# Side-chain choices in a minibinder for a Bacteroidota copper chaperone

The target is a copper chaperone from Bacteroidota, or possibly one domain of it.

Target sequence: MIEIFKTNVQEKKQATTLVALLSDRFSDFSIGFDLEDCDKILRVEGRNINPSVIIETMQSQGYSCEILI

Starting minibinder, 94 residues: SAAEVGRILARIRRSMSLADSRLNSYLANREFERAKNLLRKFEIYISADFVDVREVAGNDQEALRAIEELHREYLRLVAKFRKIIERKLAEQAQ

All structures and binding effects described here are computational predictions, and none was measured experimentally.

## The periphery of the interface

The predicted outcome of R72K is no real change in binding to the target. Position 72 lies on binder helix 3, where neither arginine nor lysine keeps a lasting contact with the target, and the exchange preserves the positive charge. The starting design remains the incumbent, the best design so far, from which each mutant is made and against which it is judged.

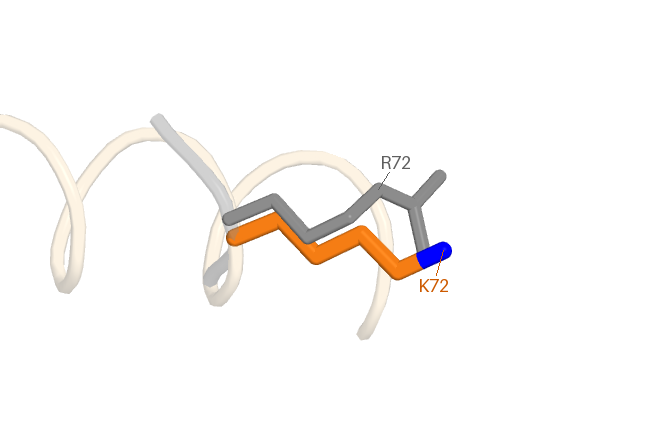
R72K, with the old side chain in gray and the new one in orange; target residues, blue in these close-ups, are too distant to appear here. Dashes in these pictures mark polar contacts in a single prediction; the discussion ignores those that don't recur across predictions.

Compared with the incumbent, Y26R produces much looser predicted binding. Tyr26 on binder helix 1 only grazes the target's Asp39. An arginine might seem a natural partner for that carboxylate, yet the mutant cannot be placed reliably on the target. So slight an original contact does not explain so large a loss. Tyr26 stays.

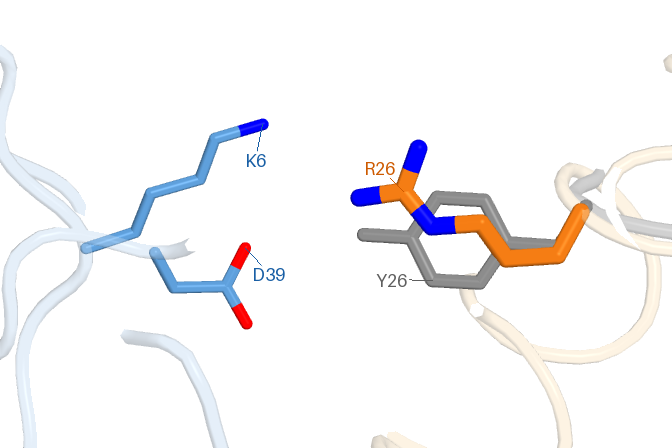
Y26R superimposed on the incumbent's pose, with target residues Lys6 and Asp39.

## The target's N-terminal strand and acidic loop

Upon R11L, the complex is predicted to form about as readily. Arg11 on binder helix 1 rests against the target's Met1, hydrogen-bonds to the backbone of Ile2 and forms a salt bridge with Glu3. Leucine keeps only the Met1 contact, while binder residues Ile8 and Asp49 also come to touch Met1. The added packing may offset the lost polar interactions. The mutation is not kept.

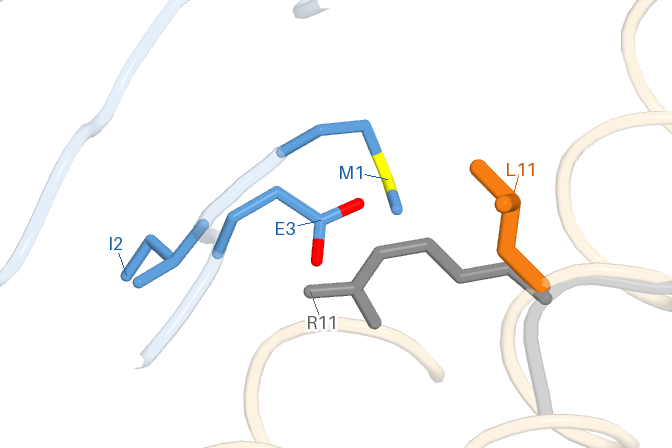
R11L beside target residues Met1, Ile2 and Glu3.

In the R11N mutant, interaction with the target is expected to be disfavored. Asparagine retains none of arginine's contacts with the target's Met1, Ile2 and Glu3, and the binder's Arg14 loses its packing against target Ile67. A short polar side chain apparently supplies neither the reach of arginine nor the nonpolar surface of leucine. The incumbent stands.

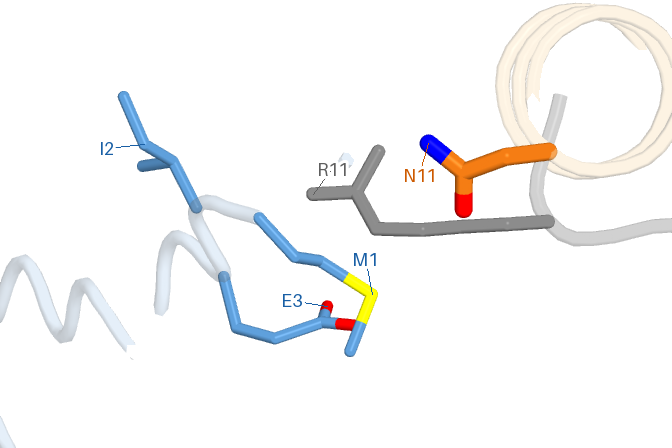
R11N with Met1, Ile2 and Glu3 of the target.

The computed outcome of K41N is a large loss of binding. Lys41 on binder helix 2 forms salt bridges with the target's loop residues Asp37 and Asp39, and lies against Asp37, Ile41 and Leu68. Lysine suits this mixed surface because it carries a charge at the end of a hydrocarbon chain. The short, neutral asparagine probably fills neither role, and modelling finds no dependable bound arrangement for the mutant. Lys41 is retained.

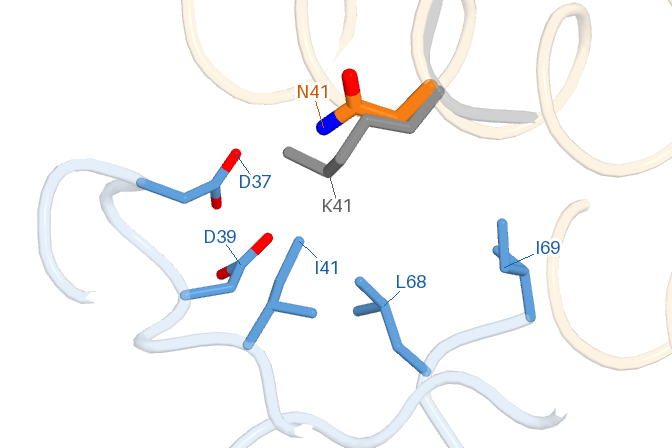
K41N overlaid on the incumbent's pose, among target residues Asp37, Asp39, Ile41, Leu68 and Ile69.

Relative to the incumbent, R14Q gives roughly equivalent predicted binding. Arg14 on binder helix 1 pairs with the target's Glu3 and leans against Ile67. Glutamine holds neither contact, and the binder's Arg11 loses its hydrogen bond to target Ile2, although binder Asp49 now touches Met1. One possible reason for the tolerance is that Arg11 is still present to pair with Glu3. The mutation is not adopted.

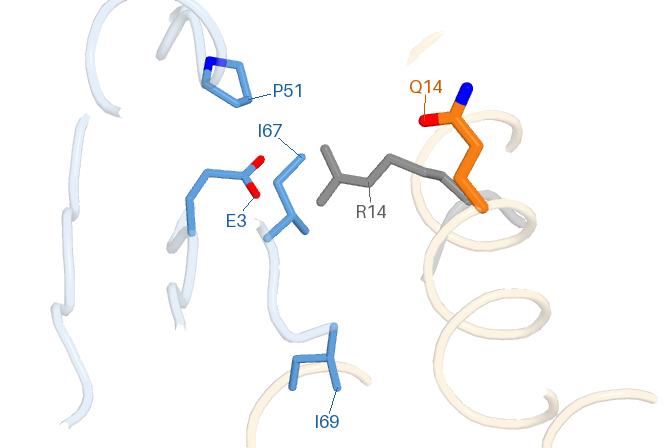
R14Q near target residues Glu3, Pro51, Ile67 and Ile69.

With I46F, the modelled complex forms about as readily as before. Neither side chain at this helix 2 position consistently engages the target, but other contacts shift. The binder's Arg11 gains packing against target Glu3, its Arg40 pairs with target Asp37, and its Phe42 meets target Ile69 as its Tyr45 leaves that residue. These changes bring no evident net benefit, and Ile46 stays.

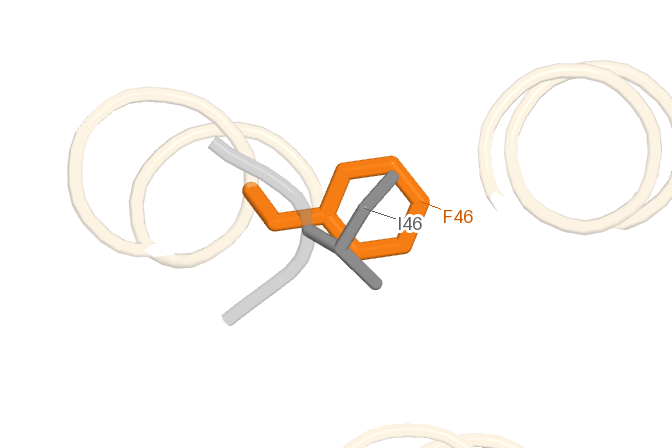
I46F, with no target residue near enough to be shown.

In the R11V mutant, interaction with the target is predicted to be favored. Valine gives up arginine's polar contacts with the target's Ile2 and Glu3 but still touches Met1. Elsewhere, binder Glu4 gains a salt bridge to target Arg47, while binder Ile8 and Tyr45 settle against target Met1 and Arg43, respectively. Since leucine merely matches arginine, valine's compactness may be what lets the surrounding surfaces fit better. This mutant becomes the incumbent.

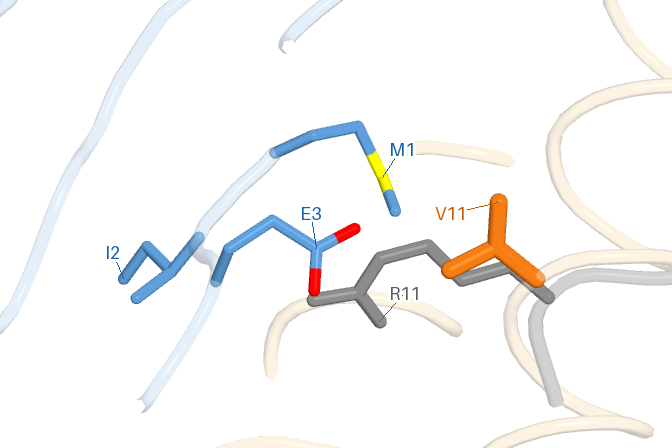
R11V alongside target residues Met1, Ile2 and Glu3.

## The target's C-terminal segment and its surroundings

The predicted outcome of F42V is a gain in binding. Phe42 on binder helix 2 makes only glancing contact with the target's terminal Ile69, whereas valine sits against it. The binder's Leu38 and Tyr45 lose their own contacts with Ile69, so the benefit may lie in a better fit of the smaller, branched side chain. The mutation is carried forward, making R11V/F42V the incumbent.

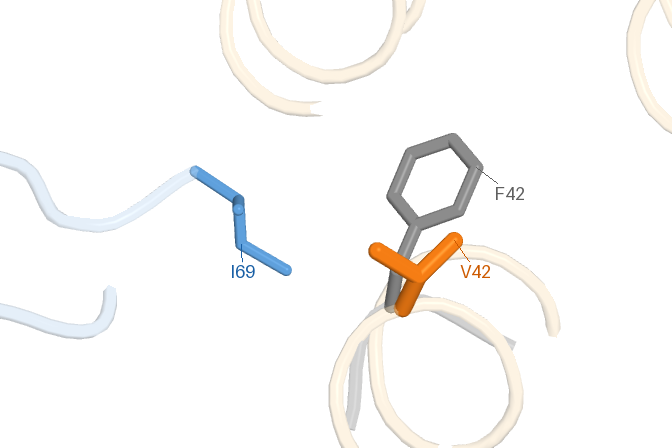
F42V next to the target's Ile69.

Set against this incumbent, A66K produces essentially equivalent computed binding. Position 66 of the binder is on helix 3, and neither alanine nor lysine maintains contact with the target. The added positive charge appears to have no partner across the interface, and the mutation is not kept.

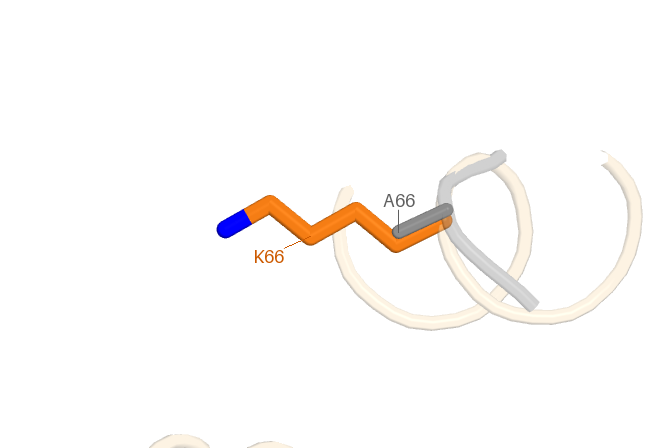
A66K, with no target residue within drawing distance.

Upon R14K, the complex is predicted to form much less readily. In this incumbent, Arg14 pairs with the target's Glu3, touches Ile67 and hydrogen-bonds to the backbone of Ile69. Lysine preserves the charge but sustains none of these contacts. The contrast with the tolerated R14Q may reflect the background: Arg11 is no longer available to Glu3, and Arg14 has acquired a backbone bond to lose. Because the two mutations are made in different designs, they do not show that glutamine is preferable to lysine. Arg14 stays.

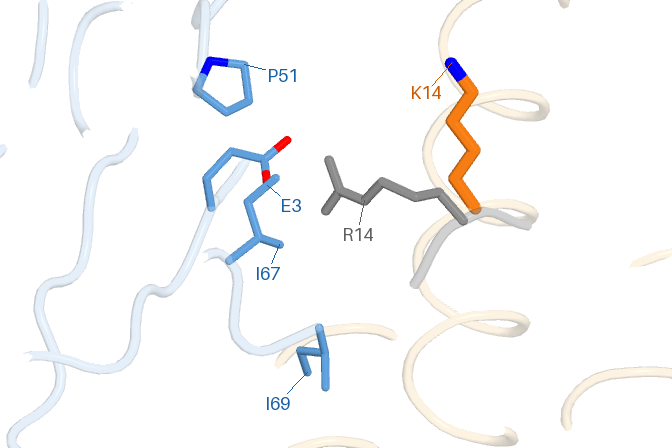
R14K with target residues Glu3, Pro51, Ile67 and Ile69.

In the L18Y mutant, the modelled interaction is disfavored. Leu18 on binder helix 1 nestles against the target's nonpolar run of Ile67, Leu68 and Ile69. Tyrosine keeps the isoleucines but loses Leu68, and a new hydrogen bond from binder Asp49 to the backbone of target Ile2 does not make up the difference. The large, flat ring probably matches this aliphatic surface less well, and Leu18 is retained.

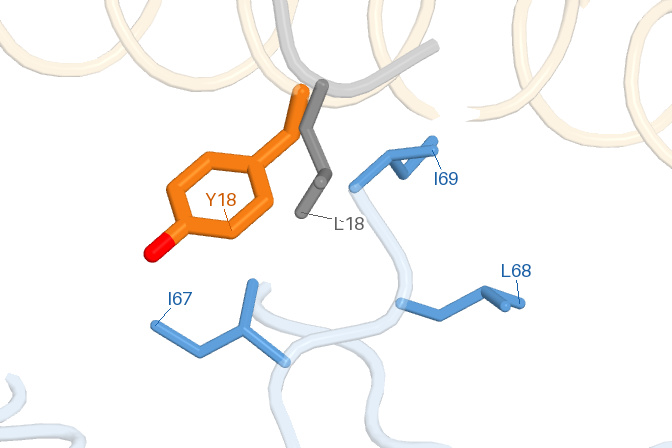
L18Y against Ile67, Leu68 and Ile69 of the target.

The expected outcome of K41R is a large loss of binding. Arginine preserves the salt bridges to the target's Asp37 and Asp39 and still touches its Ile41 and Leu68, but no longer packs against Asp37. The binder's Leu18 also parts from Leu68, while its Tyr45 gains contact with Ile69. The bulkier guanidinium group may disturb the local fit, although these modest shifts do not fully explain the size of the loss. The incumbent is unchanged.

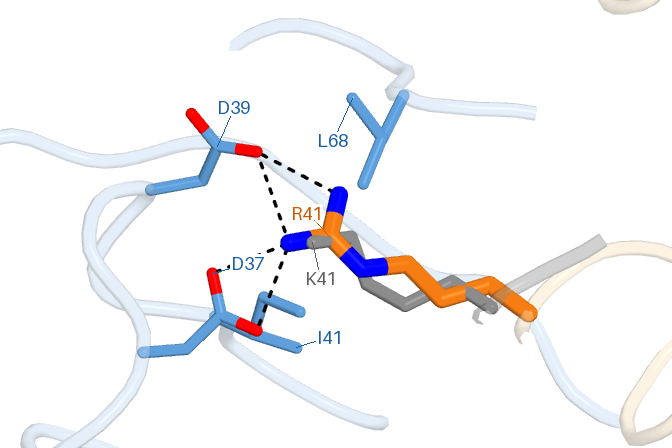
K41R among target residues Asp37, Asp39, Ile41 and Leu68.

Compared with the incumbent, R22H produces far looser predicted binding. Arg22 on binder helix 1 forms a salt bridge with the target's Glu66, hydrogen-bonds to the backbones of Ile67 and Leu68, and lies along Leu68. Histidine is shorter and mostly uncharged, so it is unlikely to reproduce this network, and the mutant's position on the target becomes uncertain. The mutation is discarded.

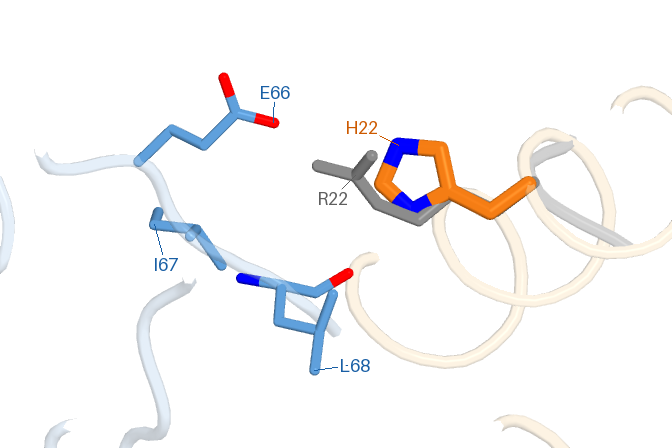
R22H placed on the incumbent's pose, with target residues Glu66, Ile67 and Leu68.

Upon R22Y, the complex is computed to form much less readily. Tyrosine still touches the target's Leu68, but offers Glu66 a hydrogen bond in place of a salt bridge and makes none of arginine's backbone bonds. Along the same helix, Arg14 loses its bond to target Ile69, and Leu18 separates from Leu68 and Ile69. New contacts from binder Ser15 to Ile69 and from binder Asp49 to the Ile2 backbone do not compensate. Both replacements suggest that this site depends on arginine's charge, reach and hydrogen-bond donors, and Arg22 stays.

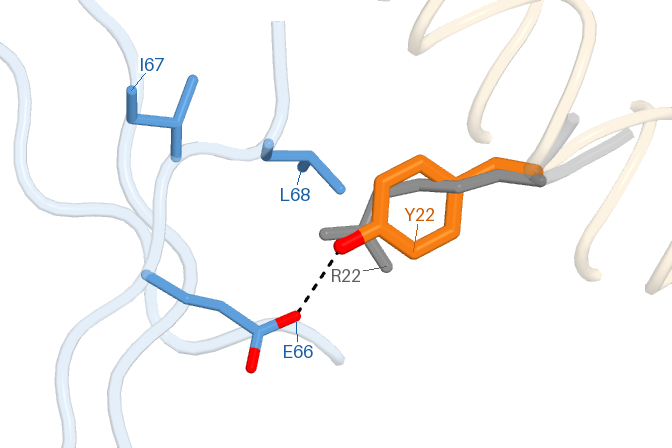
R22Y beside Glu66, Ile67 and Leu68 of the target.

## Across the binder's three helices

In the D49N mutant, interaction with the target is predicted to be strongly favored. Asp49 on binder helix 2 touches the target's Met1. Asparagine keeps that contact and adds a hydrogen bond to the backbone of Ile2, while binder Ser15 and Ile46 close against target Ile69.

An amide can donate as well as accept hydrogen bonds, and it is less costly to bury than a carboxylate. Since Asp49 also bonds to Ile2 in some poorer mutants, removing the charge may matter as much as making the bond. The incumbent becomes R11V/F42V/D49N.

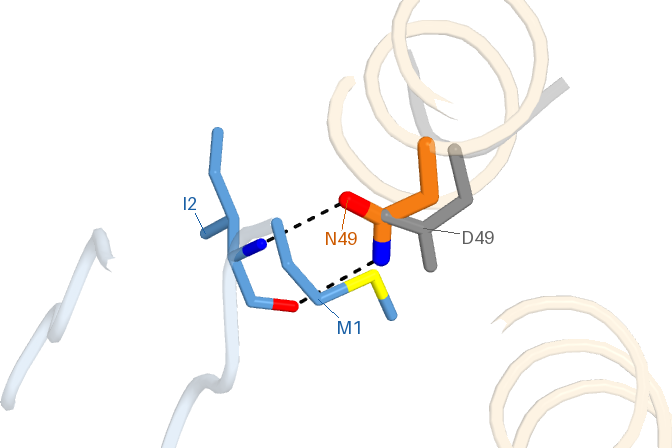
D49N with target residues Met1 and Ile2.

In this background, the predicted outcome of K41R is again a large loss of binding. Arginine keeps the salt bridges to the target's Asp37 and Asp39 but gives up packing against Asp37, and binder Leu18 once more loses target Leu68. The recurrence supports the inference that lysine's shape matters here along with its charge. Lys41 remains.

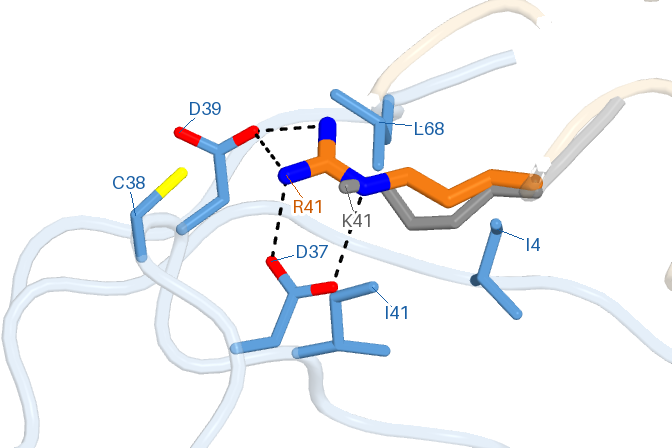
K41R surrounded by target residues Ile4, Asp37, Cys38, Asp39, Ile41 and Leu68.

Relative to the incumbent, H71Y produces about equivalent modelled binding. Neither histidine nor tyrosine at this position makes a persistent contact with the target, in keeping with the other sites examined on binder helix 3. The mutation is not carried forward.

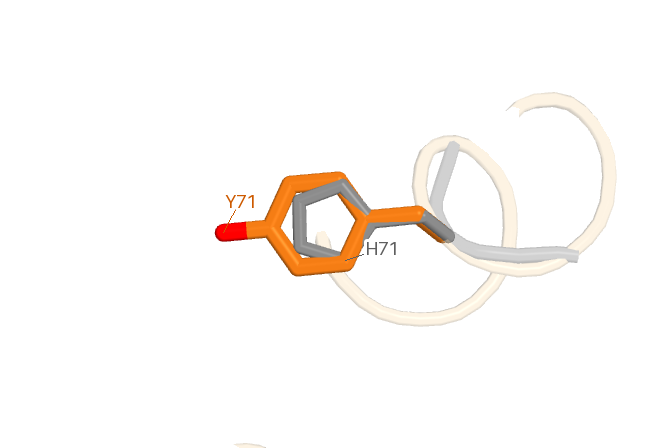
H71Y, with no target residue close enough to appear.

Upon V11W, the complex is expected to form less readily. Valine touches only the target's Met1, whereas tryptophan also reaches Glu3 and Pro51, and binder Lys41 gains contact with target Ile4. However, target Ile69 loses its packing with binder Ser15 and Ile46, as well as its backbone hydrogen bond to Ser15. The bulky indole may gain local contact at the expense of the fit around the target's C terminus. Val11 stays.

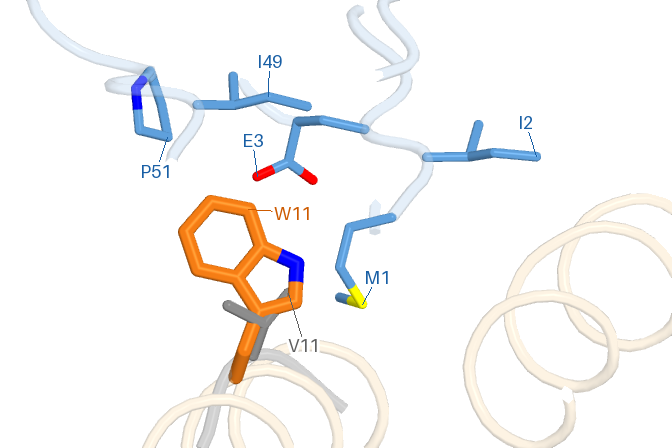
V11W near target residues Met1, Ile2, Glu3, Ile49 and Pro51.

## The interface as a whole

The best design overall is R11V/F42V/D49N. Its predicted binding is far better than that of the starting design, and its interface is modelled with confidence.

Final sequence: SAAEVGRILAVIRRSMSLADSRLNSYLANREFERAKNLLRKVEIYISANFVDVREVAGNDQEALRAIEELHREYLRLVAKFRKIIERKLAEQAQ

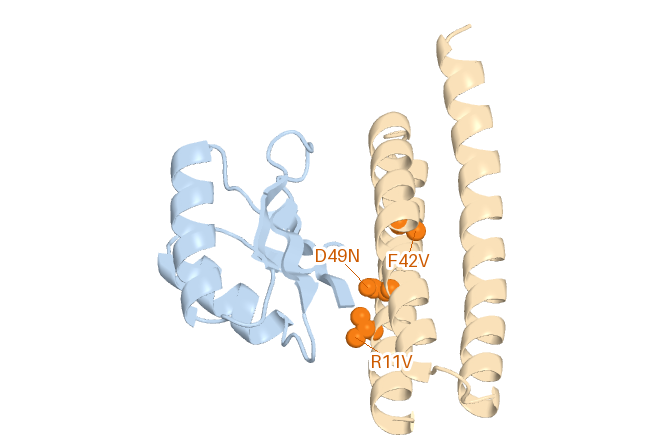
The whole final complex, with the target in pale blue, the binder in pale orange and the side chains that differ from the start as orange spheres.

The predictions favor a binder that uses helices 1 and 2 to engage both ends of the target chain and its acidic loop. At the target's N terminus, they favor a compact nonpolar residue, Val11, against Met1, and a neutral amide, Asn49, facing the Ile2 backbone. The binder's Tyr45 and Asp52 also contact this strand, although neither is tested by mutation.

At the target's C terminus, the preference is for aliphatic side chains: binder Leu18 across Ile67, Leu68 and Ile69, and binder Val42 against Ile69, accompanied by Ser15 and Ile46. Long, positively charged binder residues border this nonpolar patch. Arg22 links the target's Glu66 to the adjacent backbone, Lys41 pairs with Asp37 and Asp39, and Arg14 spans Glu3 and Ile69. Binder Tyr26 is also worth keeping, although its contacts do not reveal why.

The predictions argue against asparagine or tryptophan at binder position 11, tyrosine at 18, histidine or tyrosine at 22, arginine at 26 and asparagine at 41. Mutations at the tested helix 3 positions make little difference. At the interface, even the charge-preserving exchanges R14K and K41R carry large predicted costs, so this target appears to require a particular shape as well as a particular charge.